Client: The target is a STAS domain-containing protein from Gammaproteobacteria.

Target sequence: MVVDIYNIRLPNRFDFSHHKIFNQEIESLFKQSNVKEIHLDFSQVNYLDSSALGMLVLLSKKNEKLFGAKLSIKGAHGSAFEILEIAQMGRLYAFI

Starting antibody Fv: VH: QVQLVQSGAEVKKPGASVKVSCKASGYTFTDSLIHWVRQAPGQRLEWMGWISREDGDTRYSQKFQDRVTITRDTSTTTAYMELSSLRSEDTAVYYCALGFKFFDDGTLFIWGQGTMVTVSS VL: DIVMTQSPDSLAVSLGERATINCKSSQSLYQEGLELNLLAWYQQKPGQPPNLLIYWADFLLSGVPDRFSGSGSGTDFTLTISSLQAEDVAVYYCHQSYSEVPTFGGGTKVEIK

Predicted complex (target, then binder):
């Protein structure tokens, strides 16, 4: 079973205005050790713009170099899910 | 799935205008861009401009700025490209394509089928 | 405008053999904020619109066969087809999205020898 799960809760609007906060969270994440899974909690997300997609890809690239943890998007719905699907985020993140 | 469906082929005389439509189906999101790109016979792809679906903001290639107007109708999820003062060198296939404003606003993820515009006297 | 130069203009490759297409930009396409190169590759078959294969130089779009790969950085980029198939006969275009005015290469026609 997965032991070290790092959960990132995303806001109602996951857009460019959240960029700074997200980057600070990522910096904190990559100071950890023994991270096996990273979960992005989209359950509260009703809106995302294309800057969010760039943030997700950047996280995936950094994770590949540092942890190689399993990446998951949790609770994506509505228009946010549609955007993630068009951008083929399922290649990088498992949807749960 | 997301599709872009364009209006049919047009034959025009020099000096006329053409308006090509591009209807999006199978998705809704606010910050997409609809780009217009043309390809004359034997020539490379040439970017013309884009429109932001969210706010109607536009960007035009300097080459076309005085002759092209890009608009959208949010109620029908349709973008339009109108090119005026047509010349024979405007004979080309005109494509619309979907991009994302903040992700990589110039990368063209999904393309319409193309609209042939022929300008002949 | 950023000039995109492809080589060769045309390429004939036997079925199952490797095809290599080069693209050079007149300035660096490296976006420091993203740590990515803003270069894409498109495939255009006769009578069809272009289709995106690769974005960010080496990011393969989902559904594109894994025989396609991209590499390079800065100003020098390569599209590789590891084992050419009959359905890969097309014109291939590189494209930069680094500047406010996206530009395309002149294309490389790939044929079966």
């Amino acid at each position: 079973m997965v032991v070290d799960i790092y959960n990132i809760r995303l806001p109602n609007r996951f857009d460019f205005s959240h960029h700074k906060i997200f980057n600070q969270e990522i910096e904190s994440l990559f100071k950890q050790s023994n991270v096996k899974e990273i979960h992005l909690d989209f359950s509260q997300v009703n809106y995302l713009d294309s800057s969010a997609l760039g943030m997700l890809v950047l996280l995936s690239k950094k994770n590949e170099k540092l942890f190689g943890a399993k990446l998951s998007i949790k609770g994506a719905h509505g228009s946010a899910f549609e955007i993630l699907e068009i951008a083929q985020m399922g290649r990088l993140y498992a949807f749960i | 799935q997301v599709q872009l469906v364009q209006s049919g082929a047009e034959v025009k005389k020099p000096g006329a205008s053409v308006k090509v439509s591009c209807k999006a189906s199978g998705y809704t999101f606010t910050d997409s861009l609809i780009h217009w790109v043309r390809q004359a016979p034997g020539q490379r792809l040439e970017w013309m401009g884009w429109i932001s679906r969210e706010d109607g903001d536009t960007r035009y290639s300097q080459k076309f700025q005085d002759r092209v107007t890009i608009t959208r109708d949010t109620s029908t999820t349709t973008a339009y490209m109108e090119l005026s003062s047509l010349r024979s060198e405007d004979t080309a296939v005109y494509y619309c394509a979907l991009g994302f404003k903040f992700f990589d606003d110039g990368t063209l993820f999904i393309w319409g089928q193309g609209t042939m515009v022929t300008v002949s006297s | 405008d950023i000039v995109m130069t492809q080589s060769p203009d045309s390429l004939a490759v036997s079925l199952g053999e490797r095809a290599t297409i080069n693209c050079k930009s007149s300035q660096s396409l490296y976006q420091e904020g993203l740590e990515l190169n803003l270069l894409a590759w498109y495939q255009q078959k006769p009578g069809q619109p272009p289709n995106l294969l690769i974005y960010w130089a080496d990011f393969l779009l989902s559904g594109v066969p894994d025989r396609f790969s991209g590499s390079g950085s800065g100003t020098d980029f390569t599209l590789t087809i590891s084992s050419l198939q009959a359905e890969d006969v097309a014109v291939y275009y590189c494209h930069q999205s680094y500047s406010e005015v996206p530009t395309f290469g002149g294309g490389t026609k790939v044929e079966i020898k």

Consultant: All structures and outcomes here are computed predictions, judged at the binding interface rather than measured.

Client: Numbering each chain sequentially, what does light-chain Tyr55 to Phe do?

Consultant: Predicted affinity is higher, and the replacement is kept. The starting design has no reliable binding geometry, whereas this variant settles with framework Phe55 against target Gln88. Only a hydroxyl is removed, which suggests that a polar tip fits poorly here.

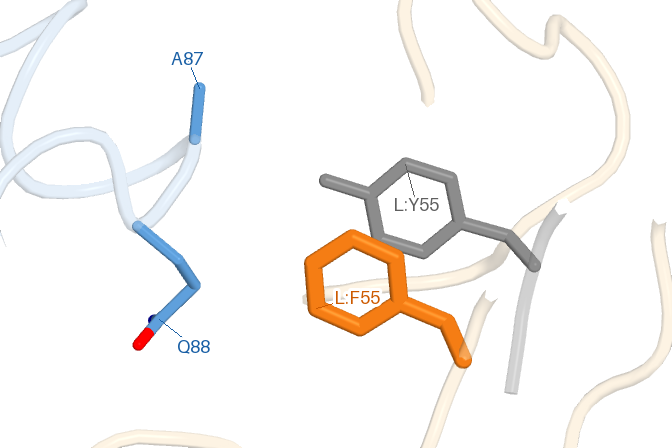
Light-chain Tyr55 to Phe, with the old side chain gray, the new one orange, and target Ala87 and Gln88 blue. Only one of the repeated predictions is pictured each time, with dashes for its possible hydrogen bonds; the discussion ignores those that don't recur across predictions.

Client: And heavy-chain Phe109 to Gly?

Consultant: That scores far below the best design so far. Phe109, in CDR-H3, only grazes target Ile86, Ala87 and Gln88, yet with glycine the antibody has no dependable placement. The ring may support the loop's shape.

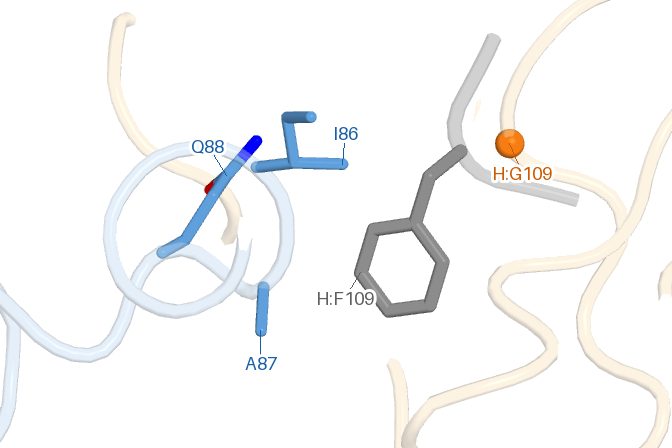
Heavy-chain Phe109 to Gly, with target Ile86, Ala87 and Gln88.

Client: What about heavy-chain Leu98 to Ile?

Consultant: Predicted affinity is much lower. Leu98, also in CDR-H3, just brushes target Ile86, and the variant yields no convincing complex. So light a contact hardly explains the loss; branching nearer the backbone may disturb the loop.

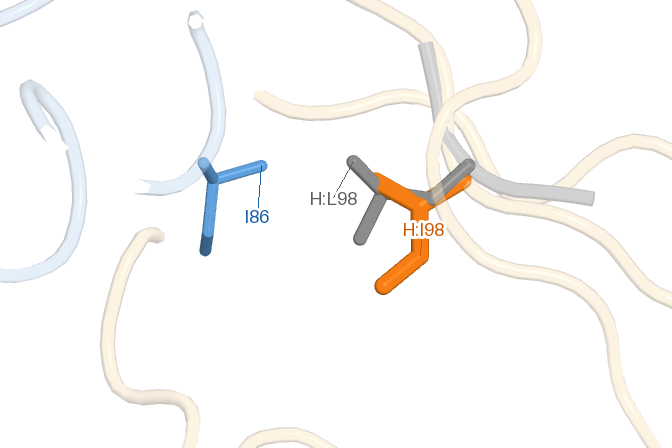
Heavy-chain Leu98 to Ile, with target Ile86.

Client: How does light-chain Leu61 to Gly fare?

Consultant: It scores about level, so leucine stays. Leu61 in CDR-L2 rests against target Gln88, which glycine scarcely reaches. That packing appears dispensable.

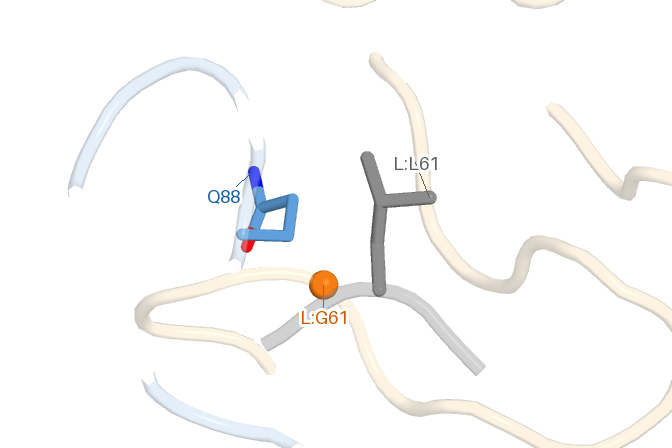
Light-chain Leu61 to Gly, with target Gln88.

Client: What of heavy-chain Tyr27 to Gln together with heavy-chain Phe100 to Met?

Consultant: The pair is expected to reduce affinity sharply. Tyr27 in CDR-H1 lies against target Glu82, while Phe100 in CDR-H3 covers target Ser50, Leu53, Ile86 and Ala87. With both replaced, the binding geometry becomes uncertain. Losing a ring from that largely hydrophobic patch is a plausible cause, but the two effects cannot be separated.

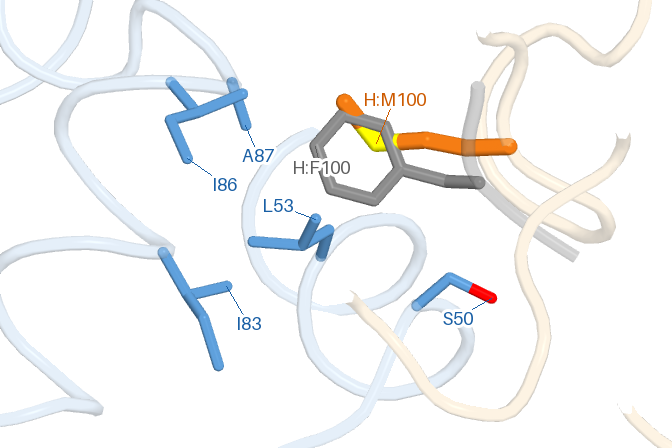
Heavy-chain Phe100 to Met, with target Ser50, Leu53, Ile83, Ile86 and Ala87.

Client: And light-chain Leu61 to Gln?

Consultant: Predicted affinity is lower. Leucine's contact with target Gln88 gives way to an unreliable complex. Since glycine is tolerated, the trouble probably comes from adding a long polar side chain.

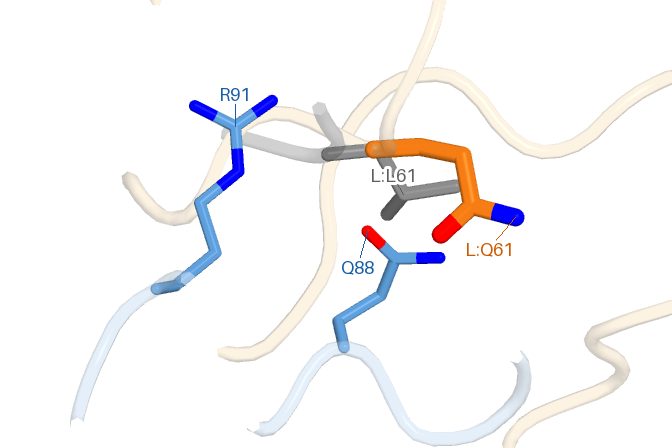
Light-chain Leu61 to Gln, with target Gln88 and Arg91.

Client: What happens with heavy-chain Thr30 to Asn?

Consultant: It scores below the best design so far. Thr30 in CDR-H1 skims target Tyr47, whereas asparagine finds no consistent partner. Light-chain Phe59 also loses contact with target Arg91, so the effect may spread across the interface.

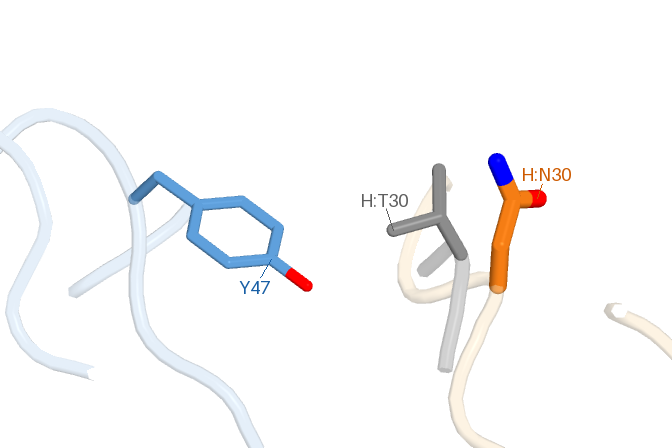
Heavy-chain Thr30 to Asn, with target Tyr47.

Client: How about Asp31 to Gln plus Phe102 to Asn, both heavy-chain?

Consultant: Predicted affinity is essentially unchanged, and neither is kept. Asp31 hydrogen-bonds to the backbone of target Ser50 but presses against the similarly charged target Asp49. Gln31 instead bonds to the backbone of target Leu48 and meets target Tyr47 and Ile83. Asn102 trades the ring's packing on target Ser50 and Ser51 for packing and a hydrogen bond with Asp49, keeping its backbone bond to Ser50.

The antibody also shifts. Heavy-chain Thr28 takes over target Glu82 from Tyr27, adding hydrogen bonds, and heavy-chain Phe100 leaves target Ser50 and Ala87. Polar gains may offset packing losses.

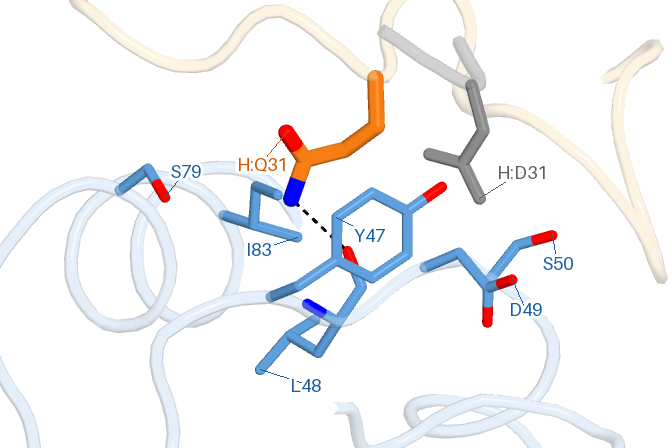
Heavy-chain Asp31 to Gln, with target Tyr47, Leu48, Asp49, Ser50 and Ile83.

Client: What does heavy-chain Phe109 to Ile give?

Consultant: A large drop in predicted affinity. Phenylalanine lightly touches target Ile86, Ala87 and Gln88; with isoleucine, as with glycine, no trustworthy arrangement emerges. Hydrophobicity alone seems insufficient, pointing to the ring's size or flat shape.

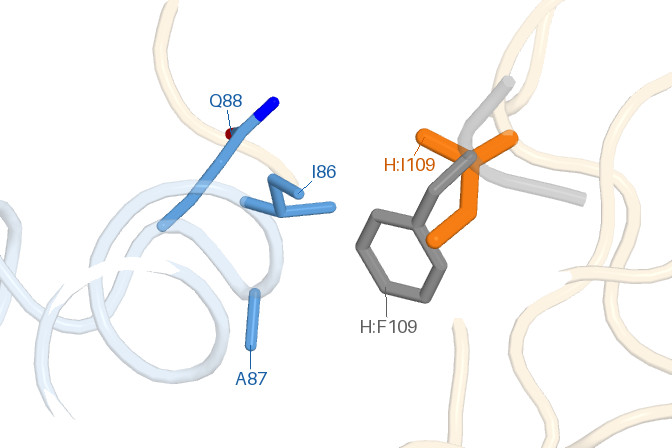
Heavy-chain Phe109 to Ile, with target Ile86, Ala87 and Gln88.

Client: And heavy-chain Tyr27 to Leu?

Consultant: It roughly ties with the best design so far, and tyrosine stays. Leucine gives up the contact with target Glu82 and forms no lasting substitute. That contact looks expendable, which casts more suspicion on heavy-chain Phe100 to Met in the earlier pair, although Gln27 need not behave like Leu27.

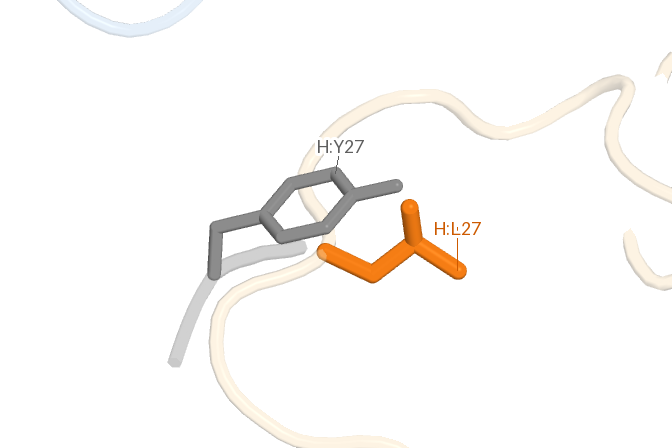
Heavy-chain Tyr27 to Leu, with the old binder overlaid on the new pose and no target residue near enough to draw.

Client: What about heavy-chain Phe29 to Ala?

Consultant: Expected affinity is about the same, so phenylalanine remains. Both residues sit against target Ile83, suggesting that a small nonpolar group suffices at this CDR-H1 position.

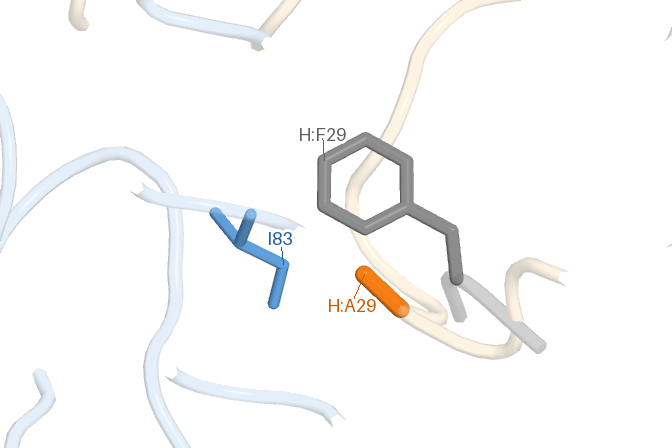
Heavy-chain Phe29 to Ala, with target Ile83.

Client: How do light-chain Phe59 to Tyr and light-chain Leu61 to Ala do together?

Consultant: They are expected to enhance affinity, and both carry forward. In CDR-L2, Phe59 contacts target Arg91 and Leu92, while Tyr59 keeps only Leu92. Ala61 retains just a trace of leucine's contact with target Gln88.

Elsewhere, light-chain Phe55 gains target Arg91 and heavy-chain Phe109 settles onto target Ala87, though heavy-chain Phe102 loses its backbone bond to target Ser50. Better seating of those rings may explain the gain, but neither replacement can be credited alone.

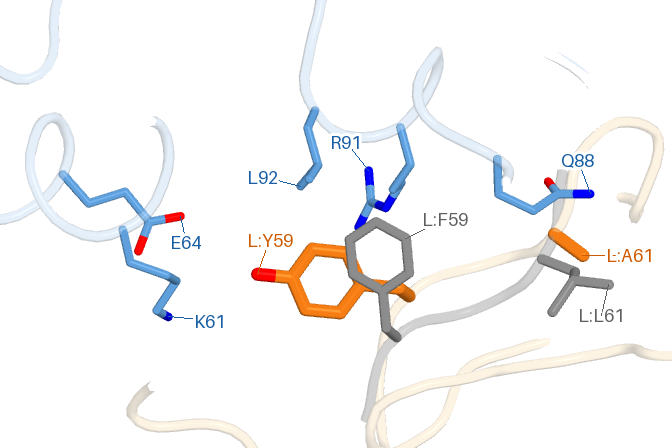
Light-chain Phe59 to Tyr and Leu61 to Ala, with target Lys61, Glu64, Gln88, Arg91 and Leu92.

Client: And heavy-chain Phe103 to Tyr with light-chain Phe55 to Tyr?

Consultant: This variant scores far below the best design so far. Phe103 leans on target Val57, and Phe55 on target Gln88 and Arg91. Adding a hydroxyl to each leaves no credible binding geometry. That fits the earlier preference for light-chain Phe55, but the share due to heavy-chain Tyr103 is unknown.

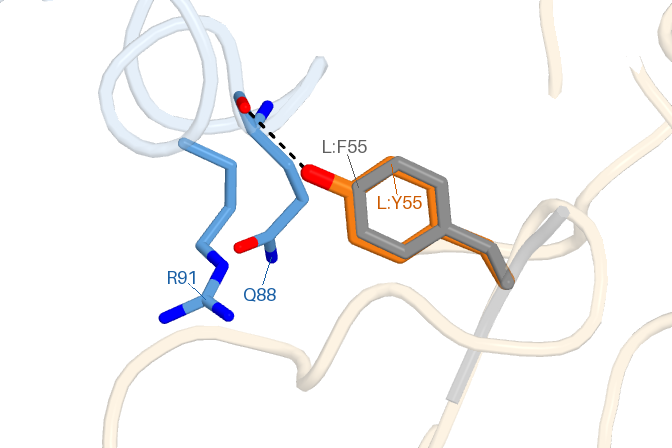
Light-chain Phe55 to Tyr, with target Gln88 and Arg91.

Client: What does heavy-chain Asp31 to Tyr do?

Consultant: It is expected to reduce affinity. Aspartate contacts target Asp49 and Ser50, hydrogen-bonding to the serine's backbone and side chain. Tyrosine only rests against Asp49. The lost bonds apparently outweigh any relief of charge repulsion.

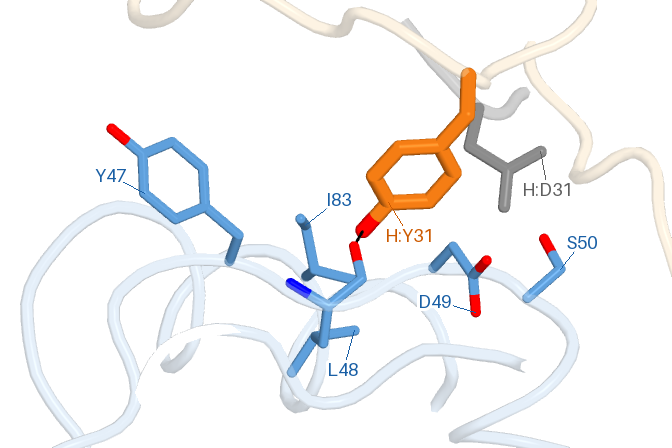
Heavy-chain Asp31 to Tyr, with target Tyr47, Leu48, Asp49, Ser50 and Ile83.

Client: How about light-chain Leu34 to Tyr?

Consultant: Predicted affinity is much higher, making this the best design so far. Leu34 in CDR-L1 reaches only target Leu58, while tyrosine spans Gly54, Val57 and Leu58. Glycine's lack of a side chain likely leaves a shallow hollow on that helix, suited to a flat ring.

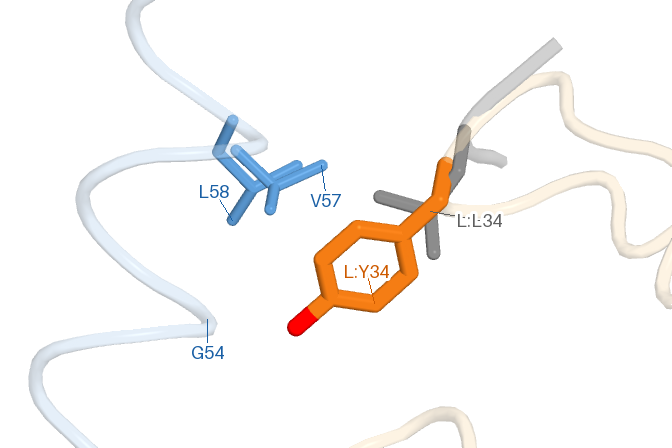
Light-chain Leu34 to Tyr, with target Gly54, Val57 and Leu58.

Client: And heavy-chain Phe29 to Arg?

Consultant: Predicted affinity falls, so phenylalanine stays. By now Phe29 lies against target Glu82, Ile83 and Ile86, whereas arginine merely grazes Tyr47 and Ile83. A new contact between light-chain Trp56 and target Leu92 does not compensate. Since alanine is tolerated in an earlier design, a long charged group beside the isoleucines is the likelier problem than the missing ring.

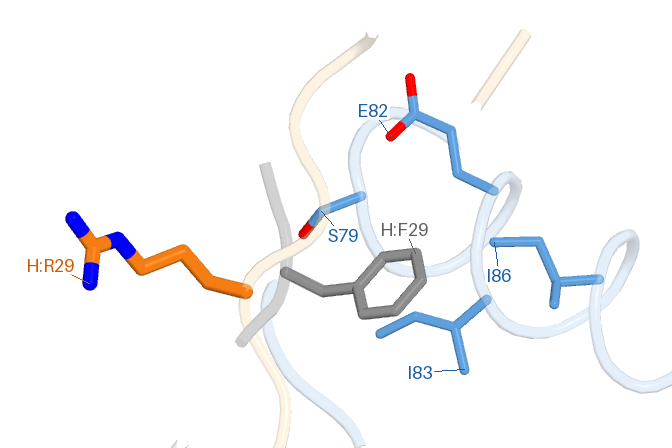
Heavy-chain Phe29 to Arg, with target Ser79, Glu82, Ile83 and Ile86.

Client: Which design is best overall?

Consultant: The one combining light-chain Leu34 to Tyr, Tyr55 to Phe, Phe59 to Tyr and Leu61 to Ala, with the heavy chain unchanged. It scores far above the start, with moderate confidence in its predicted interface.

Final sequence: VH: QVQLVQSGAEVKKPGASVKVSCKASGYTFTDSLIHWVRQAPGQRLEWMGWISREDGDTRYSQKFQDRVTITRDTSTTTAYMELSSLRSEDTAVYYCALGFKFFDDGTLFIWGQGTMVTVSS VL: DIVMTQSPDSLAVSLGERATINCKSSQSLYQEGYELNLLAWYQQKPGQPPNLLIFWADYLASGVPDRFSGSGSGTDFTLTISSLQAEDVAVYYCHQSYSEVPTFGGGTKVEIK

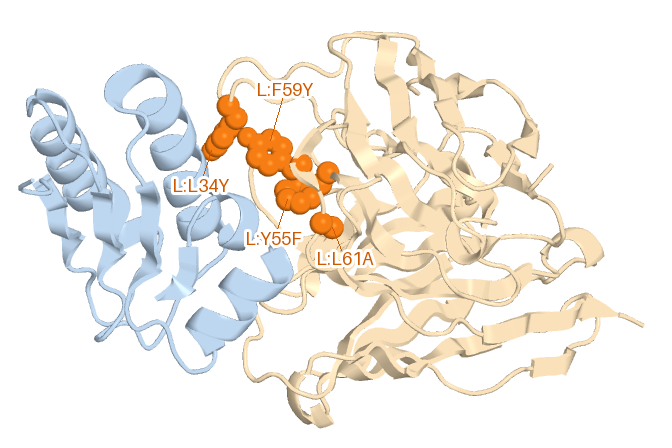
The final complex, with the target pale blue, the binder pale orange and side chains that differ from the start as orange spheres.

Client: So what does this target want from a binder?

Consultant: The predictions favor aromatic rings over its largely nonpolar helical surfaces. The clearest cases are light-chain Tyr34 across target Gly54, Val57 and Leu58; light-chain Phe55, without a hydroxyl, at target Gln88 and Arg91; and heavy-chain Phe109 at target Ile86 through Gln88. Heavy-chain Phe100 and Phe103 extend that coverage and look worth keeping, though their evidence comes from paired replacements, as does that for light-chain Tyr59 with Ala61. Near target Leu48 to Ser50, heavy-chain position 31 seems to need a hydrogen-bonding side chain that fits, such as aspartate.

On the heavy chain, the predictions tolerate Leu27 or Ala29 but disfavor Arg29, Asn30, Tyr31, Ile98, and glycine or isoleucine at 109. On the light chain, they accept leucine or a small residue at 61, and argue against glutamine there or tyrosine at 55.